Researcher: The target is a DUF5082 domain-containing protein from Enterococcus.

Target sequence: MGTVEKQRKLQDLEEQFYQNKRQIHRQQEEIDHQLVNFRKETGQLVQKIMYLTKNDHWDSRQFYHQMEAIDRNLIHTAQNYARQLEEKEQELTRSYRKETERINETNY

Starting nanobody, numbered sequentially along the chain: QVQLVESGGGLVQAEGSLRLSCLVSGDISNVYWMGWYRQAPGKQREFVARIDSYGSTLYADSVRGRFTISKDNSKKTLYLQMGSLQPEDTAVYYCRLLASGIYWGQGTQVTVSS

Folding the sequences together gives this model.
């Protein structure tokens, strides 16, 4: 029956759309959790390094500068990836709207 | 230890403007970014805007050009200037901070009447 086939196609499309949207949101949340873990673990590593080298006469300023540069680059990279995920979600939404309209206009 | 308190929500007519504030208290060292999310009735919470520690911004496409995120580090406050408001912008708006952990405010209601 044409109405039954139309409803099946719309349901399949909706399920795929929300699965894809949820996957994008999971990727965004995973990045955030990894960033929090990174700072926790690097902070512990820095403390261990400073303890193990406390009796050495070395200039730690360059070490801290390099650690800050790594952090800055990581933030920049994560923000760029977040931008890509936002663009992907927008395209996903536009594609869903177009395909929904096509199915609704089709005679089954 | 970290607390986020939103304010500035309310009822506004379509095409109107509102400015949301988020006051951050507690230890806020090493912030990656701060941002705004919103949740309309019956919908999932969605991203609106965020600003990183270097001032770089990202906006959801639905608000680009109408909303502006900014921060004042001396006041520990995040702002969202919302212009050209439409009924579809009606939601609870949440402040979010990514730093030593992930923190959320309790939200502020924005209602846009047609």
């Amino acid at each position: 029956m044409g109405t039954v086939e139309k409803q099946r196609k719309l349901q399949d499309l909706e399920e795929q759309f929300y699965q894809n949207k949820r996957q994008i949101h999971r990727q965004q949340e995973e990045i955030d959790h990894q960033l929090v873990n990174f700072r926790k673990e690097t902070g512990q590593l820095v403390q261990k390094i400073m303890y193990l080298t406390k009796n050495d006469h070395w200039d730690s300023r360059q070490f801290y500068h390099q650690m800050e540069a790594i952090d800055r680059n990581l933030i920049h990279t994560a923000q760029n990836y977040a931008r890509q995920l936002e663009e992907k979600e927008q395209e996903l939404t536009r594609s869903y709207r177009k395909e929904t309209e096509r199915i609704n206009e089709t005679n089954y | 230890q970290v607390q986020l308190v939103e304010s500035g929500g309310g009822l506004v007519q379509a095409e109107g403007s509102l400015r949301l504030s988020c006051l951050v208290s507690g230890d806020i060292s090493n912030v990656y970014w701060m941002g705004w999310y919103r949740q309309a009735p019956g919908k999932q919470r969605e991203f609106v805007a965020r600003i990183d520690s270097y001032g770089s911004t990202l906006y959801a496409d639905s608000v680009r050009g109408r909303f502006t995120i900014s921060k004042d580090n001396s006041k520990k406050t995040l702002y969202l200037q919302m212009g050209s408001l439409q009924p579809e912008d009606t939601a609870v708006y949440y402040c979010r901070l990514l730093a030593s952990g992930i923190y959320w405010g309790q939200g502020t209601q924005v209602t846009v009447s047609s």

Modeller: Every structure and binding effect discussed here is a prediction, not a measurement.

Researcher: What happens with R50L and A99L in the binder?

Modeller: The variant scores far below the starting design, our reference. R50 in CDR2 hydrogen-bonds to target Q79, which a leucine side chain cannot do, while A99 in CDR3 only grazes target V36. The variant has no reliable pose, so the lost bond is only a possible cause.

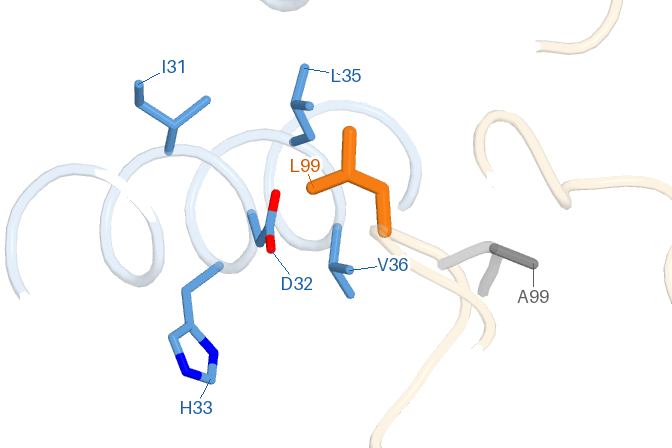
A99L overlaid on the reference pose near target D32, L35 and V36, with the old side chain gray, the new one orange and target residues blue. Throughout, dashed lines are the polar contacts of just the one model drawn; only those that persist from model to model count as bonds in the text.

Researcher: How about S56A with R96I?

Modeller: Predicted affinity decreases sharply, and the binding position is uncertain. S56 in CDR2 has little contact with the target, but R96 in CDR3 forms salt bridges with target E29 and D32. Isoleucine offers those acids no positive charge, which seems the likelier problem.

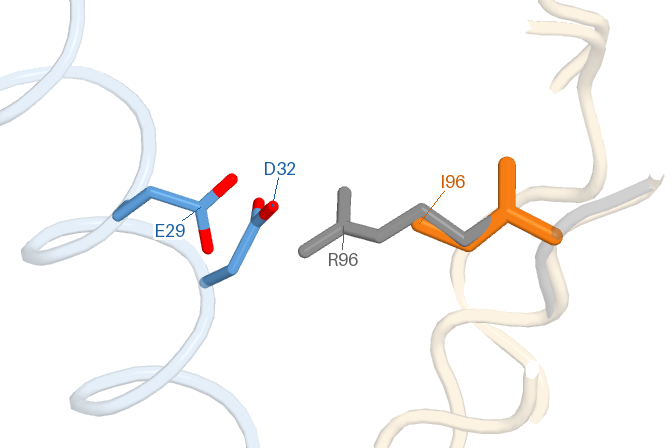
R96I overlaid on the reference pose beside target E29 and D32.

Researcher: And D52G with Y59F, both in CDR2?

Modeller: That comes out behind in the prediction, with no dependable pose. D52 rests against target I75, and Y59 just brushes target E86. Glycine removes a side chain and may loosen the loop, while phenylalanine drops a hydroxyl. Either could contribute.

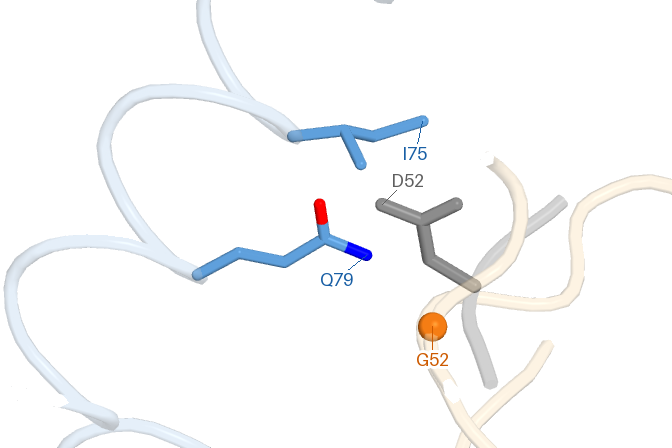
D52G with target I75 and Q79.

Researcher: What does R50I with R96K do?

Modeller: It scores far below the reference and cannot be placed confidently. Isoleucine gives up the hydrogen bond to target Q79. Lysine keeps a positive charge for target E29 and D32, but lacks arginine's reach and broad bonding group, so both mutations may cost something.

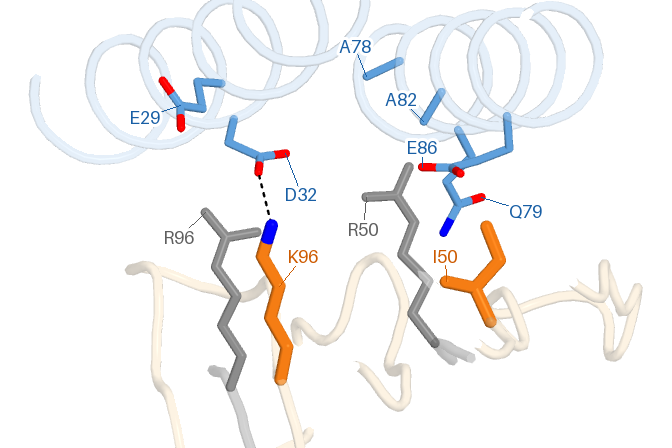
R50I and R96K with target E29, D32, Q79 and E86.

Researcher: Suppose R50L is paired with V31F.

Modeller: Again there is a large decrease in predicted affinity, and no clear pose. Binder V31 in CDR1 lies at the fringe of target R39, where a ring might not fit. Losing the bond from R50 to target Q79 is common to both R50L variants, which makes it the stronger suspect.

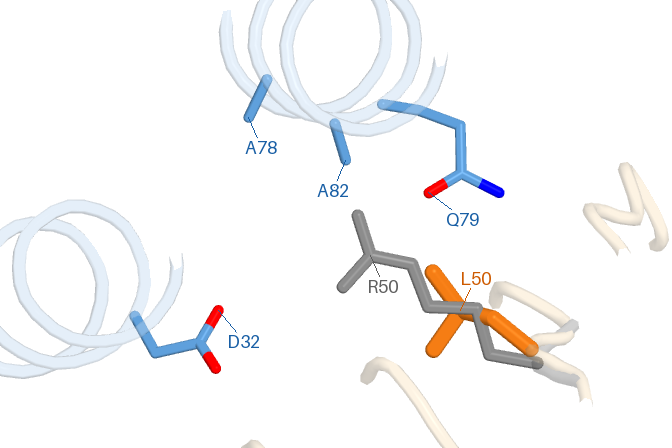
R50L overlaid on the reference pose near target A78, Q79 and A82.

Researcher: What about N30E and T57K?

Modeller: The pair scores below the reference. N30 in CDR1 lies against target R39 and bonds to it through the backbone, while T57 in CDR2 skims target Q79 and R83. Glutamate might suit R39 and lysine might repel R83, but without a trustworthy pose the contacts don't settle it.

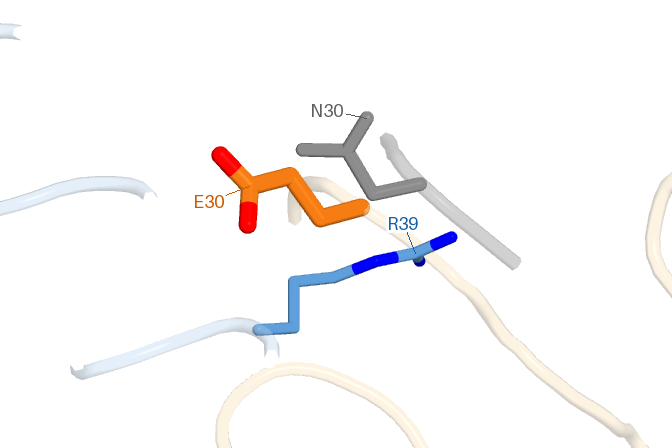
N30E beside target R39.

Researcher: How do Y32I and I102V fare?

Modeller: They come out far ahead in the prediction, and this variant becomes the reference. Binder Y32 in CDR1 sat against target L35, R39 and I75, hydrogen-bonding to R39 and the L35 backbone. Isoleucine forfeits those bonds, keeps the packing and adds V36. In CDR3, V102 still touches target D32 but leaves H33.

The pose also shifts. Binder R50 gains a salt bridge to target E86 and packs against Q79, and binder W33 reaches target A82. Binder N30 loses its bond to target R39, Y54 leaves target I75, and L58 leaves target A82. A compact hydrophobic side chain may seat better on this largely nonpolar patch, though neither mutation is tested alone.

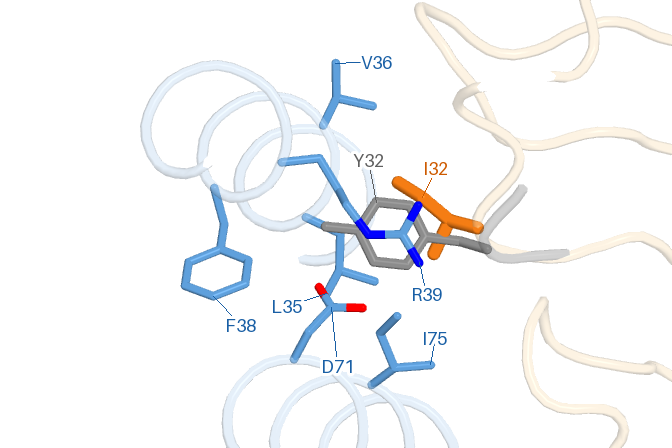
Y32I among target L35, V36, R39 and I75.

Researcher: From there, what do R50F and Y59F do?

Modeller: Predicted affinity decreases steeply, leaving no convincing pose. Y59 only grazes target R83. R50, however, lies along target Q79 and pairs with E86, and an uncharged ring cannot replace that salt bridge.

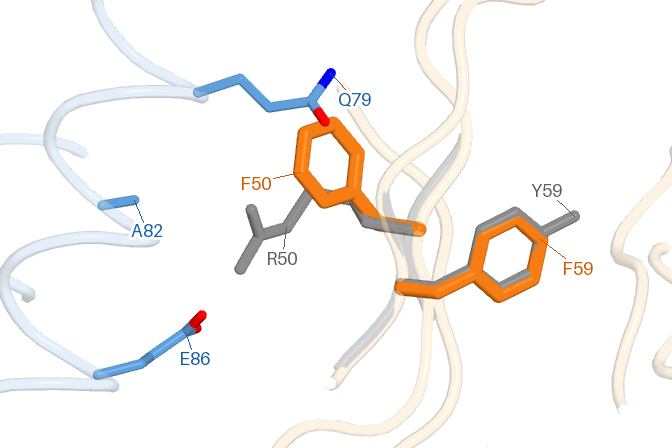
R50F and Y59F overlaid on the reference pose, with target Q79, A82 and E86.

Researcher: And Y59P with R96M?

Modeller: This variant falls far behind in the prediction, with its placement unresolved. Methionine is long and flexible but cannot keep R96's salt bridge to target D32. Y59 contributes little direct contact, although proline could distort the backbone there.

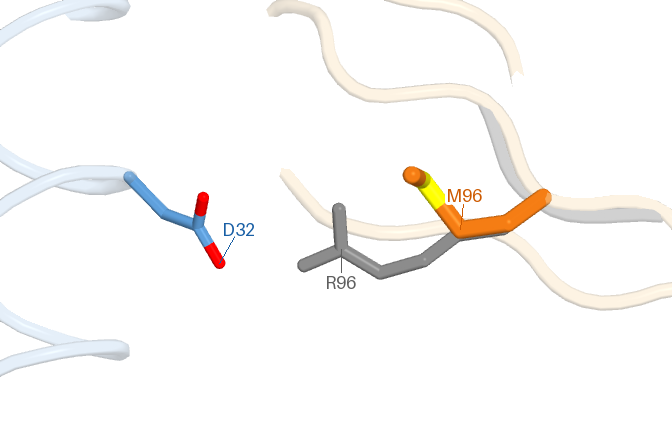
R96M overlaid on the reference pose beside target D32.

Researcher: What if R96K comes with Y54I?

Modeller: It scores far below the reference and has no reliable pose. Y54 in CDR2 nestles against target E68, D71 and R72 and hydrogen-bonds to D71. Isoleucine has neither the ring nor the hydroxyl. Lysine may also pair less well with target D32 than arginine does, so the causes remain entangled.

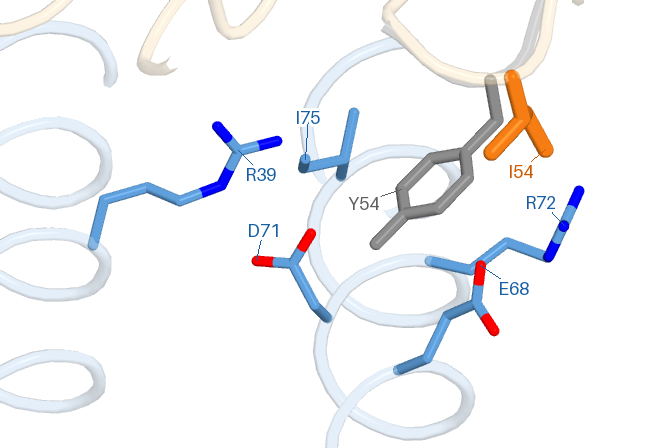
Y54I overlaid on the reference pose near target E68, D71 and R72.

Researcher: How does R50D with L98I compare?

Modeller: It comes out far behind in the prediction, without a settled pose. Aspartate puts a negative charge where R50 paired with target E86, probably turning attraction into repulsion. L98 in CDR3 leans on target D32 and L35, and isoleucine's earlier branch could disturb that fit.

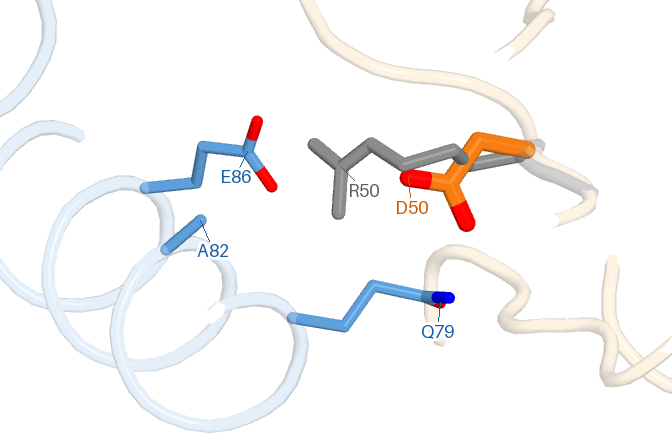
R50D overlaid on the reference pose near target Q79, A82 and E86.

Researcher: What about V31I and S53D?

Modeller: Predicted affinity increases, and both mutations enter the reference. Binder I31 keeps the backbone hydrogen bond that V31 makes to target R39. In CDR2, S53 hydrogen-bonds to the same arginine, and aspartate turns that into a salt bridge. The charge pairing is a plausible reason, though the extra bulk of isoleucine may help too.

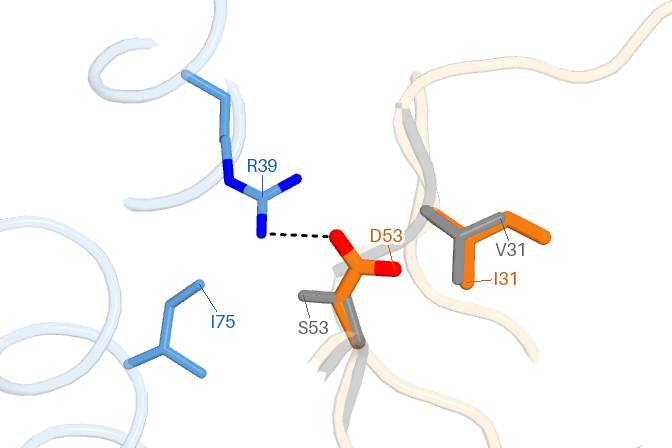
S53D and V31I with target R39 and I75.

Researcher: What happens with Y54F and L98F?

Modeller: The variant scores far below the new reference, and its pose is uncertain. Phenylalanine at 54 keeps the ring but lacks the hydroxyl for bonding to target D71. At 98, it may crowd the surface of target D32, L35 and V36 that leucine covers.

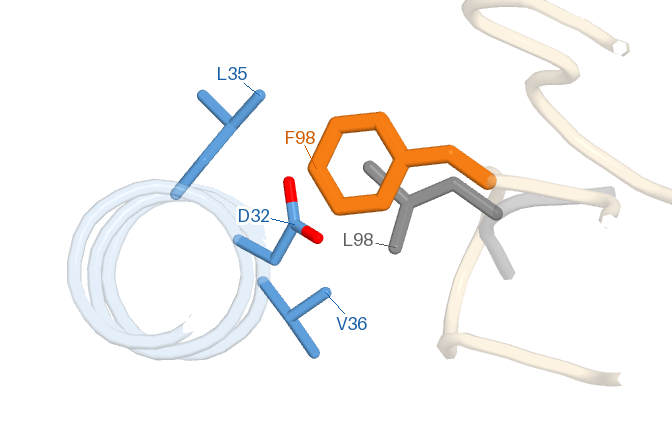
L98F beside target D32, L35 and V36.

Researcher: And restoring the binder's original residues with I31V and I32Y?

Modeller: Predicted affinity decreases by a wide margin. V31 keeps the backbone bond to target R39. Y32 touches target L35, V36, R39 and I75, as isoleucine does, and adds hydrogen bonds to the target backbone at L35 and R39. Binder Y54 even regains target I75. These contacts don't explain the drop, but together with the earlier gain from the Y32I variant, it suggests that isoleucine suits position 32 better.

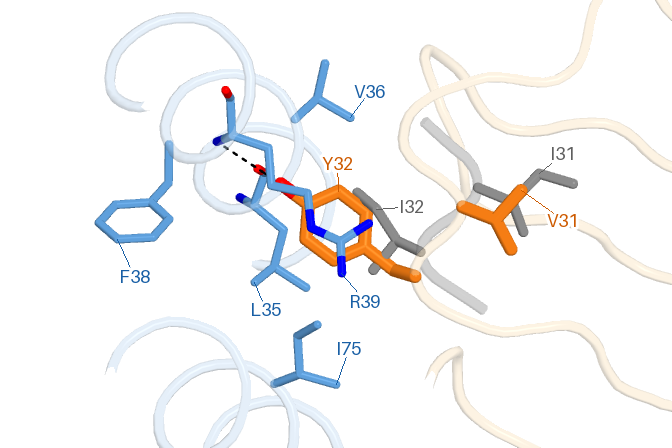
I32Y and I31V with target L35, V36, R39 and I75.

Researcher: How about I31E with Y54Q in the binder?

Modeller: They land far behind in the prediction, with no dependable pose. Residue 31 bonds to target R39 through the backbone, so a negative side chain need not help. Glutamine can hydrogen-bond, but it lacks tyrosine's reach and flat face for target E68, D71 and R72.

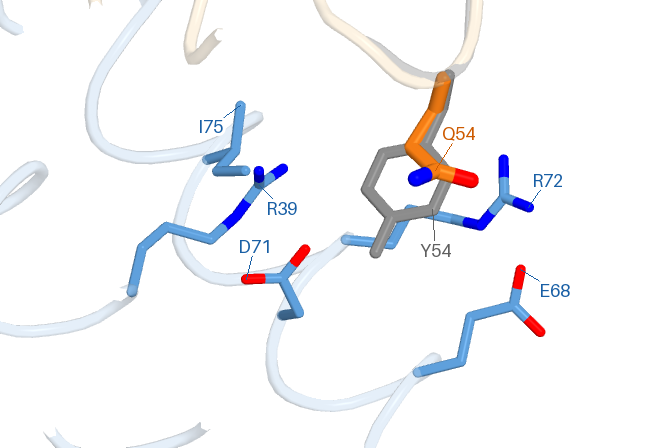
Y54Q overlaid on the reference pose near target E68, D71 and R72.

Researcher: What do I32Q and D52H give?

Modeller: A variant that scores far below the reference and cannot be positioned reliably. Glutamine brings a polar amide to where I32 meets target L35, V36, R39 and I75, a likely mismatch. Histidine replaces D52, also against target I75, with a bulkier ring that may not fit.

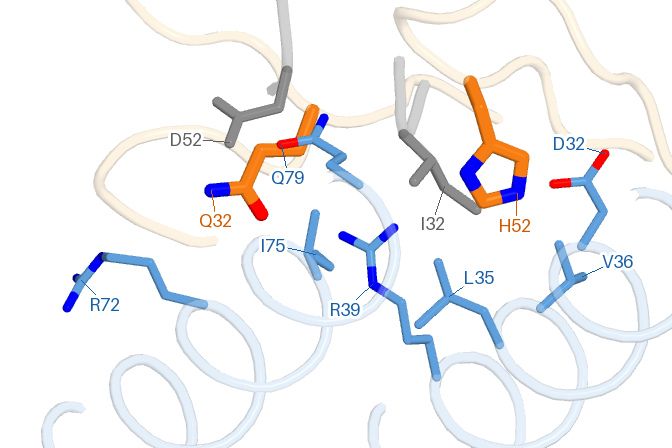
I32Q and D52H with target L35, V36, R39, I75 and Q79.

Researcher: And W33N with S56Y?

Modeller: Predicted affinity decreases. W33 in CDR1 spans target L35, I75, A78, Q79 and A82, whereas asparagine makes no lasting contact. Y56 goes beyond serine's glancing touch, resting on target H76 and making a backbone hydrogen bond with Q79. Elsewhere, contacts shuffle, with binder I32 losing target I75 and binder Y37 losing its bond to target E86. The gains apparently cannot replace tryptophan's broad nonpolar cover.

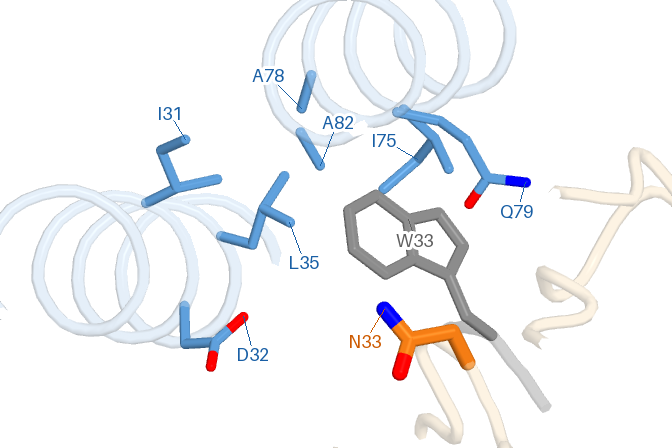
W33N with target L35, I75, A78, Q79 and A82.

Researcher: What about L58S and S100D?

Modeller: This variant comes out ahead in the prediction and becomes the reference. In CDR2, L58 touches target Q79 and R83, and serine keeps only Q79. Residue 100 in CDR3 merely brushes target V36 before and after.

Binder D52 gains a hydrogen bond to target Q79, while R50 loses one to that residue's backbone. Framework Q44 moves from target E89 and T93 to K21, and binder R64 draws near the like-charged target R83. A smaller residue at 58 may let CDR2 settle differently, but these mixed changes give no clear explanation.

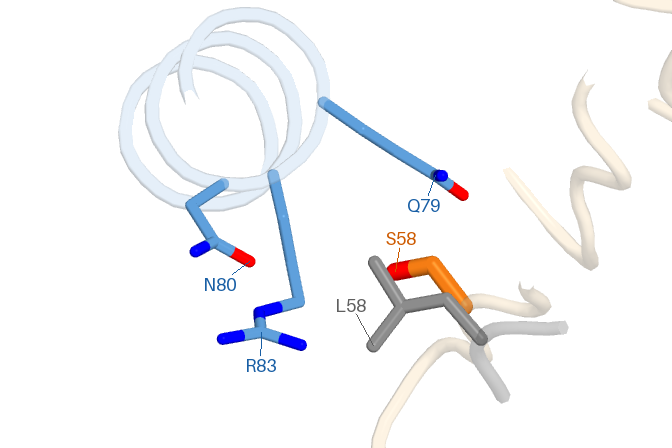
L58S with target Q79, N80 and R83.

Researcher: How do R50S and Y54L fare?

Modeller: They score far below the reference, with no credible pose. Serine is too short and uncharged to bridge to target E86, and leucine cannot hydrogen-bond to target D71. Both losses probably matter.

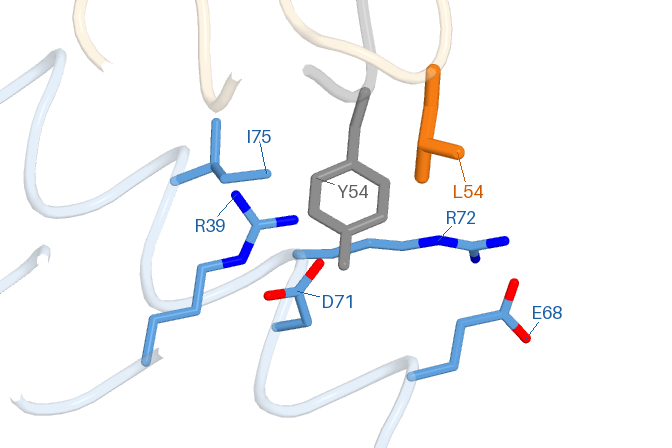
Y54L near target E68, D71 and R72.

Researcher: Which design is best overall?

Modeller: The one carrying V31I, Y32I, S53D, L58S, S100D and I102V. It scores far above the start, and its predicted interface is confident.

Its sequence is: QVQLVESGGGLVQAEGSLRLSCLVSGDISNIIWMGWYRQAPGKQREFVARIDDYGSTSYADSVRGRFTISKDNSKKTLYLQMGSLQPEDTAVYYCRLLADGVYWGQGTQVTVSS

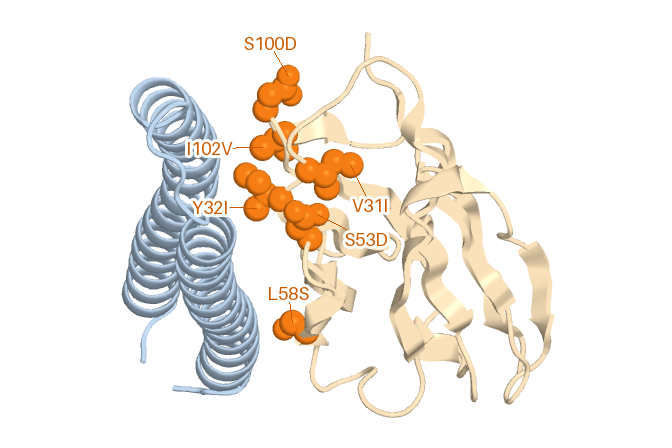
The final complex, with the target pale blue, the binder pale orange and side chains that differ from the start as orange spheres.

Researcher: So what does this target want from a binder?

Modeller: The predictions favor a hydrophobic center on its helices, ringed by matched polar partners. Binder I32 supplies a compact nonpolar side chain for target L35, V36 and I75. W33 spreads a large ring from target L35 to A82, and L98 covers target L35 and V36.

Around them, the favored binder residues are R50 for target Q79 and E86, R96 for target D32, and Y54, whose hydroxyl reaches target D71. Aspartates at 52 and 53 suit target Q79 and R39 respectively, I31 offers a backbone bond to R39, and a small serine is accommodated at 58.

The predictions argue against replacing R50, Y54 or R96, even with similar residues such as phenylalanine at 54 or lysine at 96. They also disfavor tyrosine or glutamine at 32, asparagine at 33, and reshaping D52 or L98. Because the mutations come in pairs, each of these preferences is an inference, best supported where different substitutions at one position point the same way.